An antibody binding this site had to cover nonpolar side chains on a largely helical surface while accommodating the acidic and basic residues interspersed among them. The target was a rubrerythrin diiron-binding domain-containing protein from Actinomycetota, or possibly one domain of it. All structures and binding effects came from computation rather than experiment.

Target sequence: MMLVEQAYCDALRIAFEFEHNGEVFYRQLIDKVTDPFAKKVLVFLADEEVEHTRKIVAFNDHLLGNGDFDIATECSLDLTDRIQKLVEDRMKSTEKGVEPLADDIDIYDIALTMETRSYELYEKALEEAEDERVETFFRFMVAEEQQHYDLLANSKKYLTDPAYYFAEYGGWIFG

Starting antibody Fv: VH: QVQLQESGPGLVAPSQSLSITCTVSGFYIFLTAMNWVRQPPGKGLEWLGMIWLPRTKYYNSALKSRLSISKDNSKSQVFLKMNSLHTDDTARYYCARVFFDGIDYWGQGTTVTVSS VL: DIVLTQSPASLSASVGETVTITCRASGNRIVKLAWYQQKQGKSPQLLVYYAIILADGVPSRFSGSGSGTQYSLKINSLQPDDFGSYYCQHAEYPSTFGGGTKLEIK

Predicted starting complex, target first:
């Protein structure tokens, strides 16, 4: 059983609070967009916040000796594939020339701001981490939040220029 | 439970300095931005400054030369210092936590009166 | 620094009415706009952040909106507990507050 610094537990508690409120945040935005793809992106991100809260709890329990946390399974890189599928399903179902709604674009700007705050939270926690398991977990979370940001940024660009920007950025790796 | 409690001098003479301590419980202040806000009697809210990390600080532009904000993560405390006090600095001073670019928790505030 | 101009400065209304309070930003559109309620003798409480998102526990009869540089807080079906002062905030740093709107019972 490894001893856990109080600072790591406190950081995970803040992270849990952030991700839980992040789910509520995304669920509120779903009702404010009209574009069906924007709704799907926001639903996807809300579900990602729920998965993040589960991982935070499981990792905190692991640090306290109360369970296993398999880093190789839990911190996998499958998010890129799931995002690509979401984007590909949109491209199949949407005719070219659909005009974006100005309000939907404003909603993306709000979401991008929130994802920037999530990225900064984990980046700062990572900078202070000295335990290898904690570094690995927070590095994974930083990469996840970067991909959420890129999904939102590319989705915004797709609404305004679908042929150009998704082709260039649809496979962006986190990092 | 999240709690923020300000402790200050109450009465201070003009030209002297003000020091207020905000003691926090129920969350880890290292990863959260902390703000200071004041409210003169019968008037509106005035933002004073913020601290997130030791080198990440912002101050009200008009008051910047007189303000200093710092924090001690190990004691869960945030500090406000204001120099060269004027009677116009009489106000209720709040510390506050920022979450998602909104202030979601406020202390009760402490009243500081600047008078001869 | 961004200047936030709130209007009206004061407003009288009856329980059950719907009121709208506005906040106009100098300069460009802002994303990080918050609304606060302050009851007399109490600390402010967050109502809305990012212009349109309700804070936890805030009743759905409150709503925020914004277009261009103008932002609004709407209160449907006023309750006795809603009377007090309301402030908008530009939550970029350096931050600023609006001058406030006092909502009084008629």
């Amino acid at each position: 059983m490894m001893l856990v610094e109080q600072a790591y537990c406190d950081a995970l508690r803040i992270a849990f609070e952030f991700e839980h409120n992040g789910e509520v945040f995304y669920r509120q935005l779903i009702d404010k967009v009209t574009d069906p793809f924007a709704k799907k992106v926001l639903v996807f991100l809300a579900d990602e916040e729920v998965e993040h809260t589960r991982k935070i709890v499981a990792f905190n329990d692991h640090l306290l000796g109360n369970g296993d946390f398999d880093i190789a399974t839990e911190c996998s890189l499958d998010l890129t594939d799931r995002i690509q599928k979401l984007v590909e399903d949109r491209m199949k179902s949407t005719e070219k020339g659909v005009e974006p709604l100005a309000d939907d674009i404003d909603i993306y700007d709000i979401a991008l701001t929130m994802e920037t705050r999530s990225y900064e939270l984990y980046e700062k926690a990572l900078e202070e981490a000295e335990d290898e398991r904690v570094e690995t977990f927070f590095r994974f979370m930083v990469a996840e939040e970067q991909q959420h940001y890129d999904l939102l940024a590319n989705s915004k660009k797709y609404l305004t220029d679908p042929a150009y920007y998704f082709a260039e950025y649809g496979g962006w790796i986190f990092g | 439970q999240v709690q923020l409690q300000e402790s200050g001098p109450g009465l201070v003479a003009p030209s002297q300095s003000l020091s207020i301590t905000c003691t926090v419980s129920g969350f880890y202040i290292f990863l959260t931005a902390m703000n200071w806000v004041r409210q003169p009697p019968g008037k509106g809210l005035e933002w004073l400054g913020m601290i997130w990390l030791p080198r990440t600080k912002y101050y009200n532009s008009a008051l910047k030369s007189r303000l200093s904000i710092s924090k001690d993560n190990s004691k869960s405390q945030v500090f406000l210092k204001m120099n060269s006090l004027h009677t116009d600095d009489t106000a209720r001073y709040y510390c506050a936590r920022v979450f998602f670019d909104g202030i979601d928790y406020w202390g009760q505030g402490t009243t500081v009166t600047v008078s001869s | 620094d961004i200047v936030l101009t709130q209007s009206p400065a004061s407003l009288s209304a009856s329980v059950g009415e719907t009121v709208t309070i506005t906040c106009r930003a100098s300069g460009n559109r802002i994303v990080k706009l918050a609304w606060y309620q302050q009851k007399q003798g109490k600390s402010p409480q967050l109502l809305v952040y990012y212009a349109i998102i309700l804070a936890d526990g805030v009743p759905s009869r409150f709503s925020g909106s914004g277009s261009g540089t103008q932002y609004s807080l709407k209160i449907n079906s006023l309750q006795p507990d809603d009377f007090g002062s309301y402030y908008c905030q530009h939550a970029e740093y350096p931050s600023t507050f609006g001058g406030g709107t006092k909502l009084e019972i008629k």

Numbering ran sequentially along each chain. Antibody residues are marked heavy or light; all others belong to the target. Each mutant was built on and compared with the current lead, initially the starting Fv.

Heavy F100K replaced a CDR-H3 phenylalanine that lay against Phe18, Asn21, Gly22 and Met114. The mutant ranked far lower and could not be placed reliably on the target. This mostly nonpolar patch probably offered little to compensate for burying a charge.

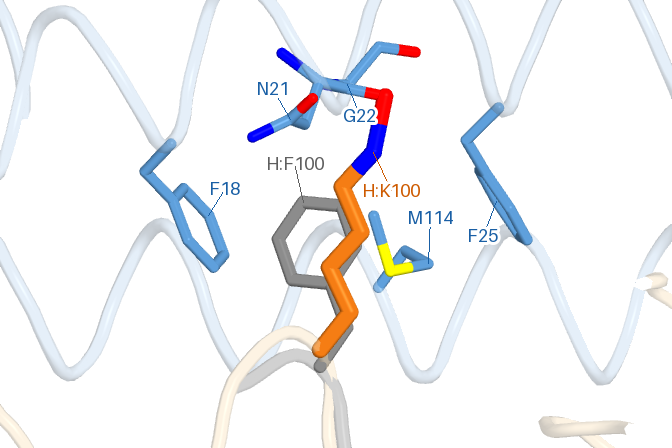
Heavy F100K near Phe18, Asn21 and Met114, with the old side chain gray, the new one orange and target residues blue. The close-ups each come from a single predicted structure, whose polar contacts are dashed; a bond that most other predictions lack is treated as absent in the text.

Light R29Y + L54S changed a CDR-L1 arginine that formed salt bridges with Asp106 and Asp109, and a CDR-L2 leucine with a backbone hydrogen bond to Gln28. The pair was predicted to impair binding severely. Light Ser54 kept that bond, but light Tyr29 found no stable contact, and several heavy-chain contacts rearranged. The lost salt bridges may have contributed, although neither mutation was tested alone.

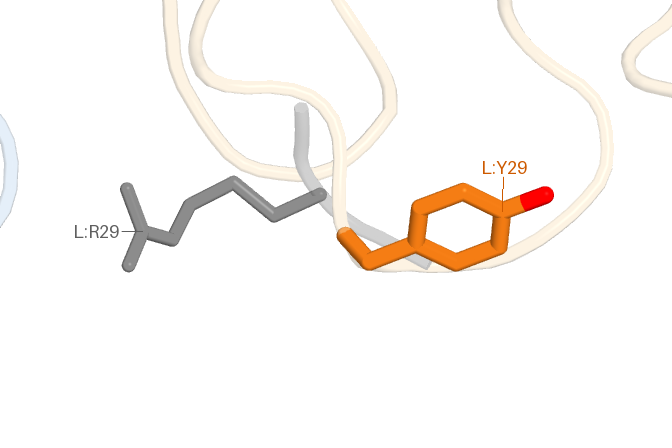
Light R29Y, with the old antibody overlaid on the new pose and no target residue close enough to draw.

Light I52W put tryptophan in place of a CDR-L2 isoleucine touching Lys32 and Ile110. It was predicted to be very harmful. No dependable pose emerged, possibly because the broad indole ring did not fit the space available.

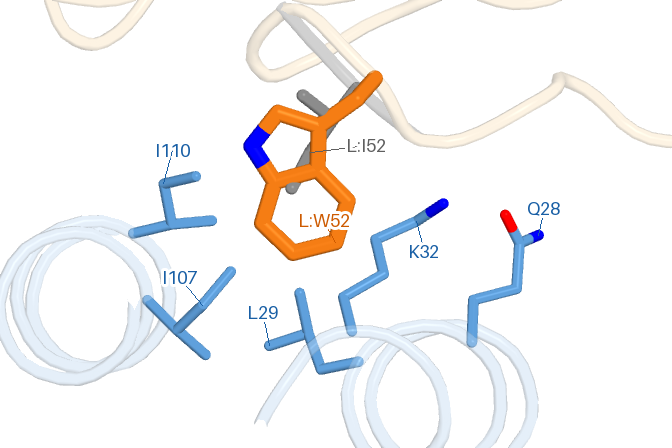
Light I52W overlaid on the earlier pose, near Leu29, Lys32 and Ile110.

In CDR-H1, heavy Y28P removed a tyrosine resting on Asp10 and Ala11. This mutant ranked higher and became the current lead. Proline touched only Asp10, so the contacts did not explain the gain; its restricted backbone may have favored a suitable loop shape.

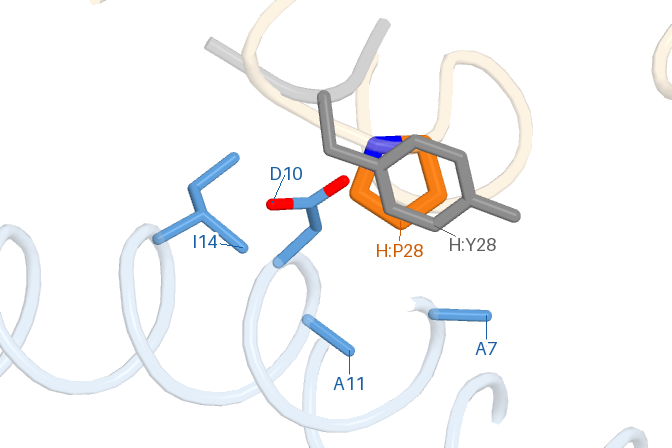
Heavy Y28P beside Asp10, Ala11 and Ile14.

Heavy P28F + F30Y exchanged that proline on Asp10 and a phenylalanine lying against Glu128. The result ranked far lower. The antibody shifted, with heavy Phe28 meeting Cys9 and Asp10, and heavy Tyr30 meeting Ala7 and Asp10 and forming a backbone hydrogen bond with the latter. Light Glu92 gained a salt bridge to Arg117, but heavy Leu31 left Leu121 and Lys124, and light Tyr50 left Thr113. The new contacts apparently did not repay the lost packing.

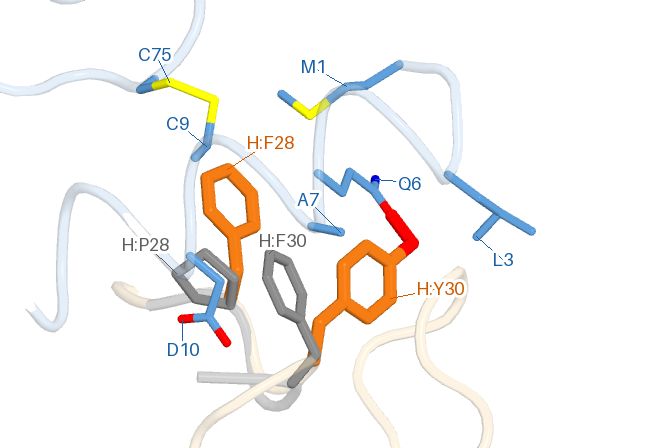
Heavy P28F + F30Y near Ala7, Cys9 and Asp10, with the old antibody overlaid on the new pose.

Light I53V shortened an isoleucine that contacted Phe25, Gln28 and Leu29. The mutation was predicted to be harmless, but offered no clear gain and was not kept. Valine retained only Phe25, and heavy Phe100 lost Gly22. Light Ile52 picked up Leu29, perhaps compensating for its smaller neighbor.

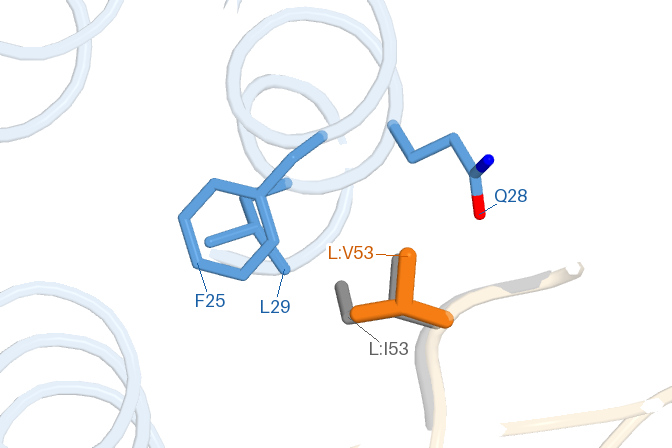
Light I53V beside Phe25, Gln28 and Leu29.

Heavy D101M + light Y50F altered an aspartate salt-bridged to Arg117 and a tyrosine spanning Phe25, Ile110, Thr113 and Met114. Together they were predicted to impair binding greatly. Heavy Met101 made no persistent contact, while light Phe50 kept all but Met114. Loss of the charge pair was a plausible cause, though a role for the missing hydroxyl could not be excluded.

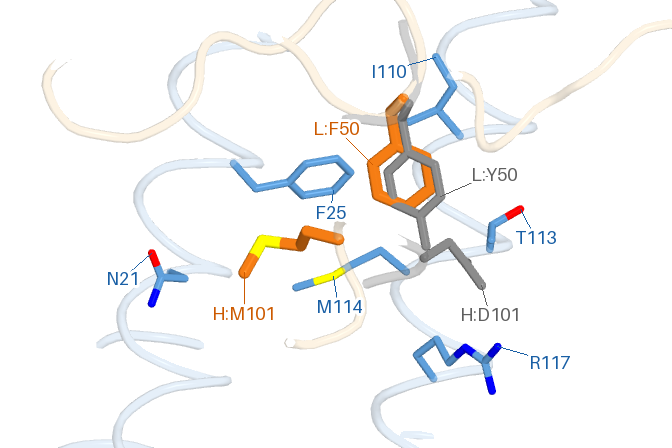
Heavy D101M + light Y50F near Phe25, Met114 and Arg117.

With light V31H, histidine replaced a CDR-L1 valine that sat against Ile110. The mutant ranked lower. Histidine only grazed Asp106, Asp109 and Ile110, suggesting that the polar ring could not reproduce valine's compact hydrophobic contact.

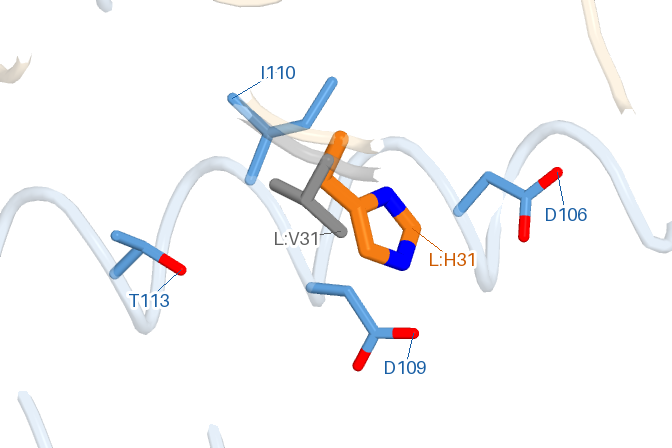
Light V31H near Asp106, Asp109 and Ile110.

Heavy L53M changed a CDR-H2 leucine alongside Lys124. The ranking was essentially unchanged, and the current lead stayed. Methionine also touched Lys124, and either side chain could presumably cover the lysine's hydrocarbon stem.

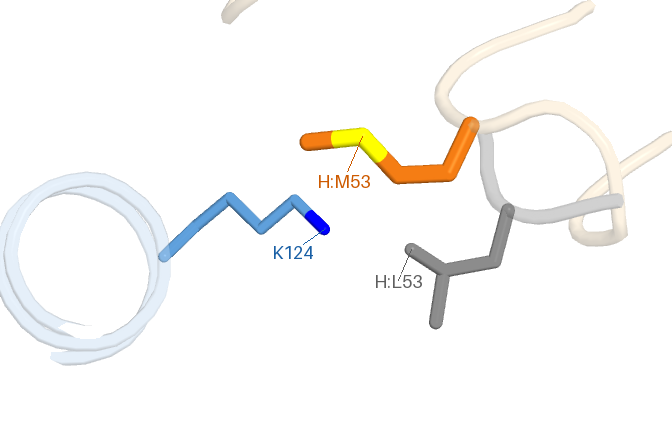
Heavy L53M beside Lys124.

Heavy L53D + light I52D placed aspartates where leucine had touched Lys124 and isoleucine had touched Lys32 and Ile110. This combination was predicted to be very harmful, and its pose was uncertain. Although each position bordered a lysine, any attraction was probably outweighed by lost nonpolar packing and the cost of stripping water from the carboxylates. Their separate effects were unresolved.

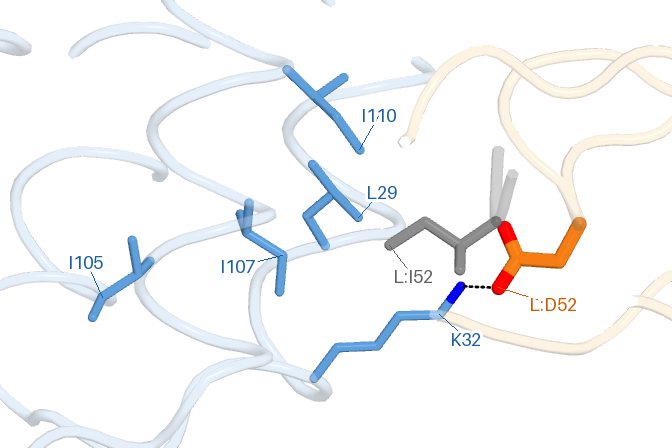
Light I52D near Leu29, Lys32 and Ile110.

Heavy F30T + light K32G removed the ring against Glu128 and a lysine that touched Thr113 but lay near the similarly charged Arg117. It ranked far lower than the current lead. In a shifted pose, heavy Thr30 only brushed Asp10 and light Gly32 scarcely reached Arg117. Heavy Trp52 gained Phe18 and Leu121, while heavy Pro28 lost Asp10 and heavy Leu31 traded Ala11 and Leu121 for Arg13. Any relief of charge repulsion seemed insufficient to offset the disturbed packing.

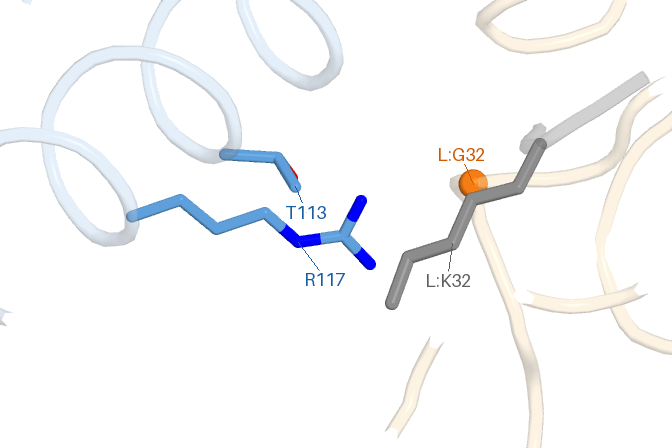
Light K32G beside Thr113 and Arg117.

Heavy F30S + T32L replaced the phenylalanine on Glu128 and a threonine in marginal contact with Ile14. The pair was predicted to improve binding and joined heavy Y28P in the current lead. Heavy Ser30 hydrogen-bonded to Glu128, and heavy Leu32 covered Ile14 and Phe18, although heavy Phe100 lost Gly22 and light Ile52 lost Lys32. A hydroxyl facing a carboxylate and a leucine facing nonpolar residues both appeared better matched, but neither could be credited alone.

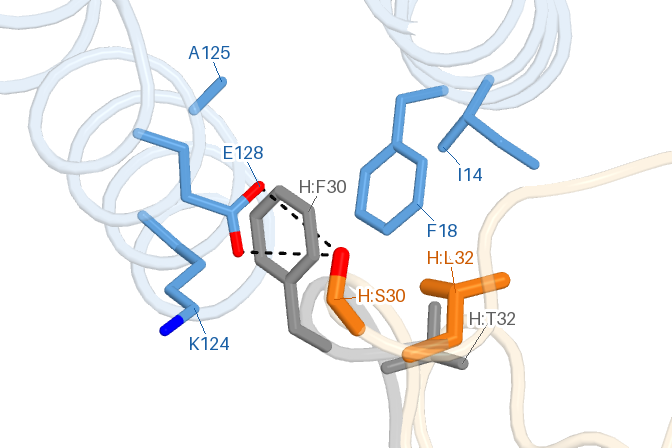
Heavy F30S + T32L near Ile14, Phe18 and Glu128.

Heavy P28M + light I53D changed the proline on Asp10 and an isoleucine that now contacted Phe25, Gln28, Leu29 and Ile110. The mutant ranked far lower, with no reliable binding geometry. A carboxylate probably suited this hydrophobic patch poorly, whereas valine had been tolerated; losing the proline may have added to the cost.

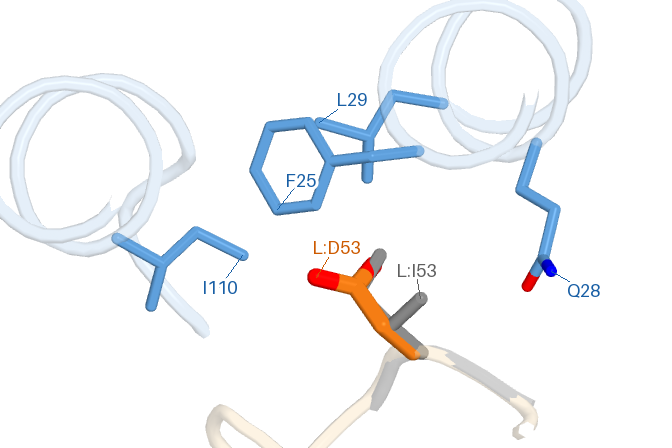
Light I53D overlaid on the earlier pose, near Phe25, Leu29 and Ile110.

Heavy F99M substituted methionine for a CDR-H3 ring lying across Glu17, Phe18 and Asn21. Predicted binding stayed about the same, and the mutation was not carried forward. Methionine reached the same residues, suggesting that nonpolar bulk mattered more here than aromaticity.

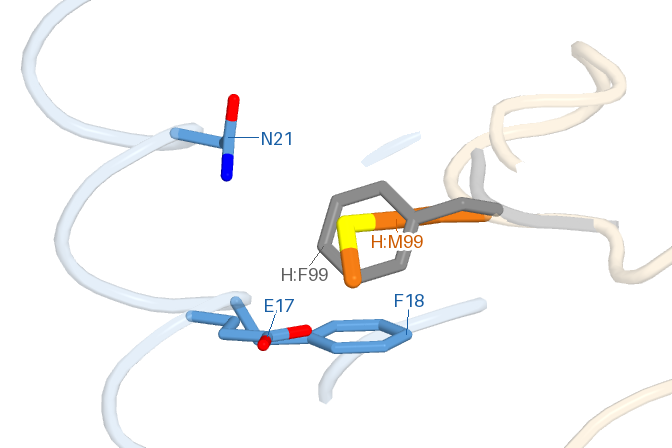
Heavy F99M beside Glu17, Phe18 and Asn21.

Light I52V + L54Y altered an isoleucine now nestled against Ala102, Ile105 and Ile110, and the leucine with the backbone hydrogen bond to Gln28. These mutations were predicted to be harmful. Light Tyr54 preserved the bond, but light Val52 touched only Lys32. Withdrawal from the nonpolar patch was a likely reason, although the tyrosine's effect was not isolated.

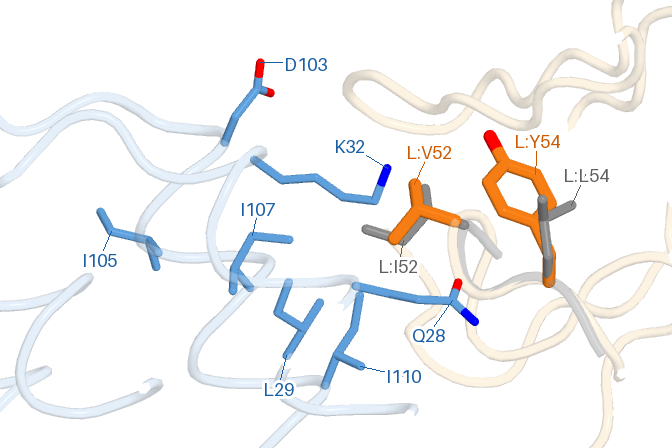
Light I52V + L54Y near Gln28, Lys32, Ile105 and Ile110.

The best design overall carried heavy Y28P + F30S + T32L with an unchanged light chain. It ranked far higher than the starting Fv, and its interface was predicted with confidence.

Final sequence: VH: QVQLQESGPGLVAPSQSLSITCTVSGFPISLLAMNWVRQPPGKGLEWLGMIWLPRTKYYNSALKSRLSISKDNSKSQVFLKMNSLHTDDTARYYCARVFFDGIDYWGQGTTVTVSS VL: DIVLTQSPASLSASVGETVTITCRASGNRIVKLAWYQQKQGKSPQLLVYYAIILADGVPSRFSGSGSGTQYSLKINSLQPDDFGSYYCQHAEYPSTFGGGTKLEIK

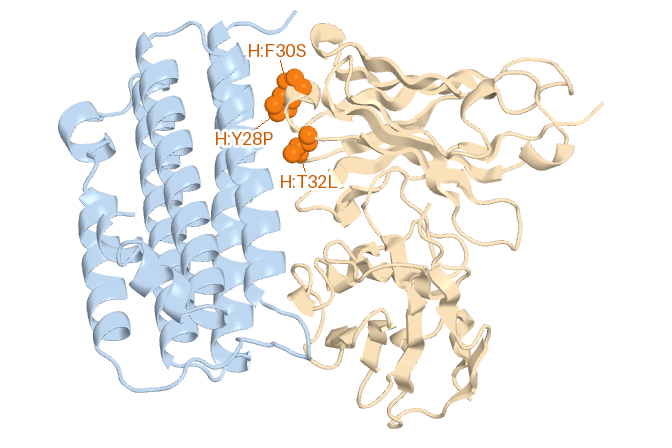
The whole final complex, with the target pale blue, the antibody pale orange and the side chains of heavy Y28P + F30S + T32L as orange spheres.

Overall, the predictions favored nonpolar coverage of the helices, with heavy Phe100 on Phe18 and Met114, phenylalanine or methionine at heavy 99, and leucine or methionine at heavy 53. On the light chain, they favored keeping light Tyr50 across Phe25 and Ile110, flanked by compact aliphatic residues: light Val31, light Ile52, and isoleucine or valine at light 53. In CDR-H1, they favored heavy Pro28 and the combination of heavy Ser30 facing Glu128 with heavy Leu32 over Ile14 and Phe18, while heavy Leu31 stayed on Leu121.

The best model retained salt bridges from heavy Arg97 to Glu17 and heavy Asp101 to Arg117. Those of light Arg29 were no longer evident, leaving their importance uncertain. The predictions disfavored charges at hydrophobic contacts, tryptophan at light 52, histidine at light 31, and combinations that removed a salt bridge or displaced CDR-H1.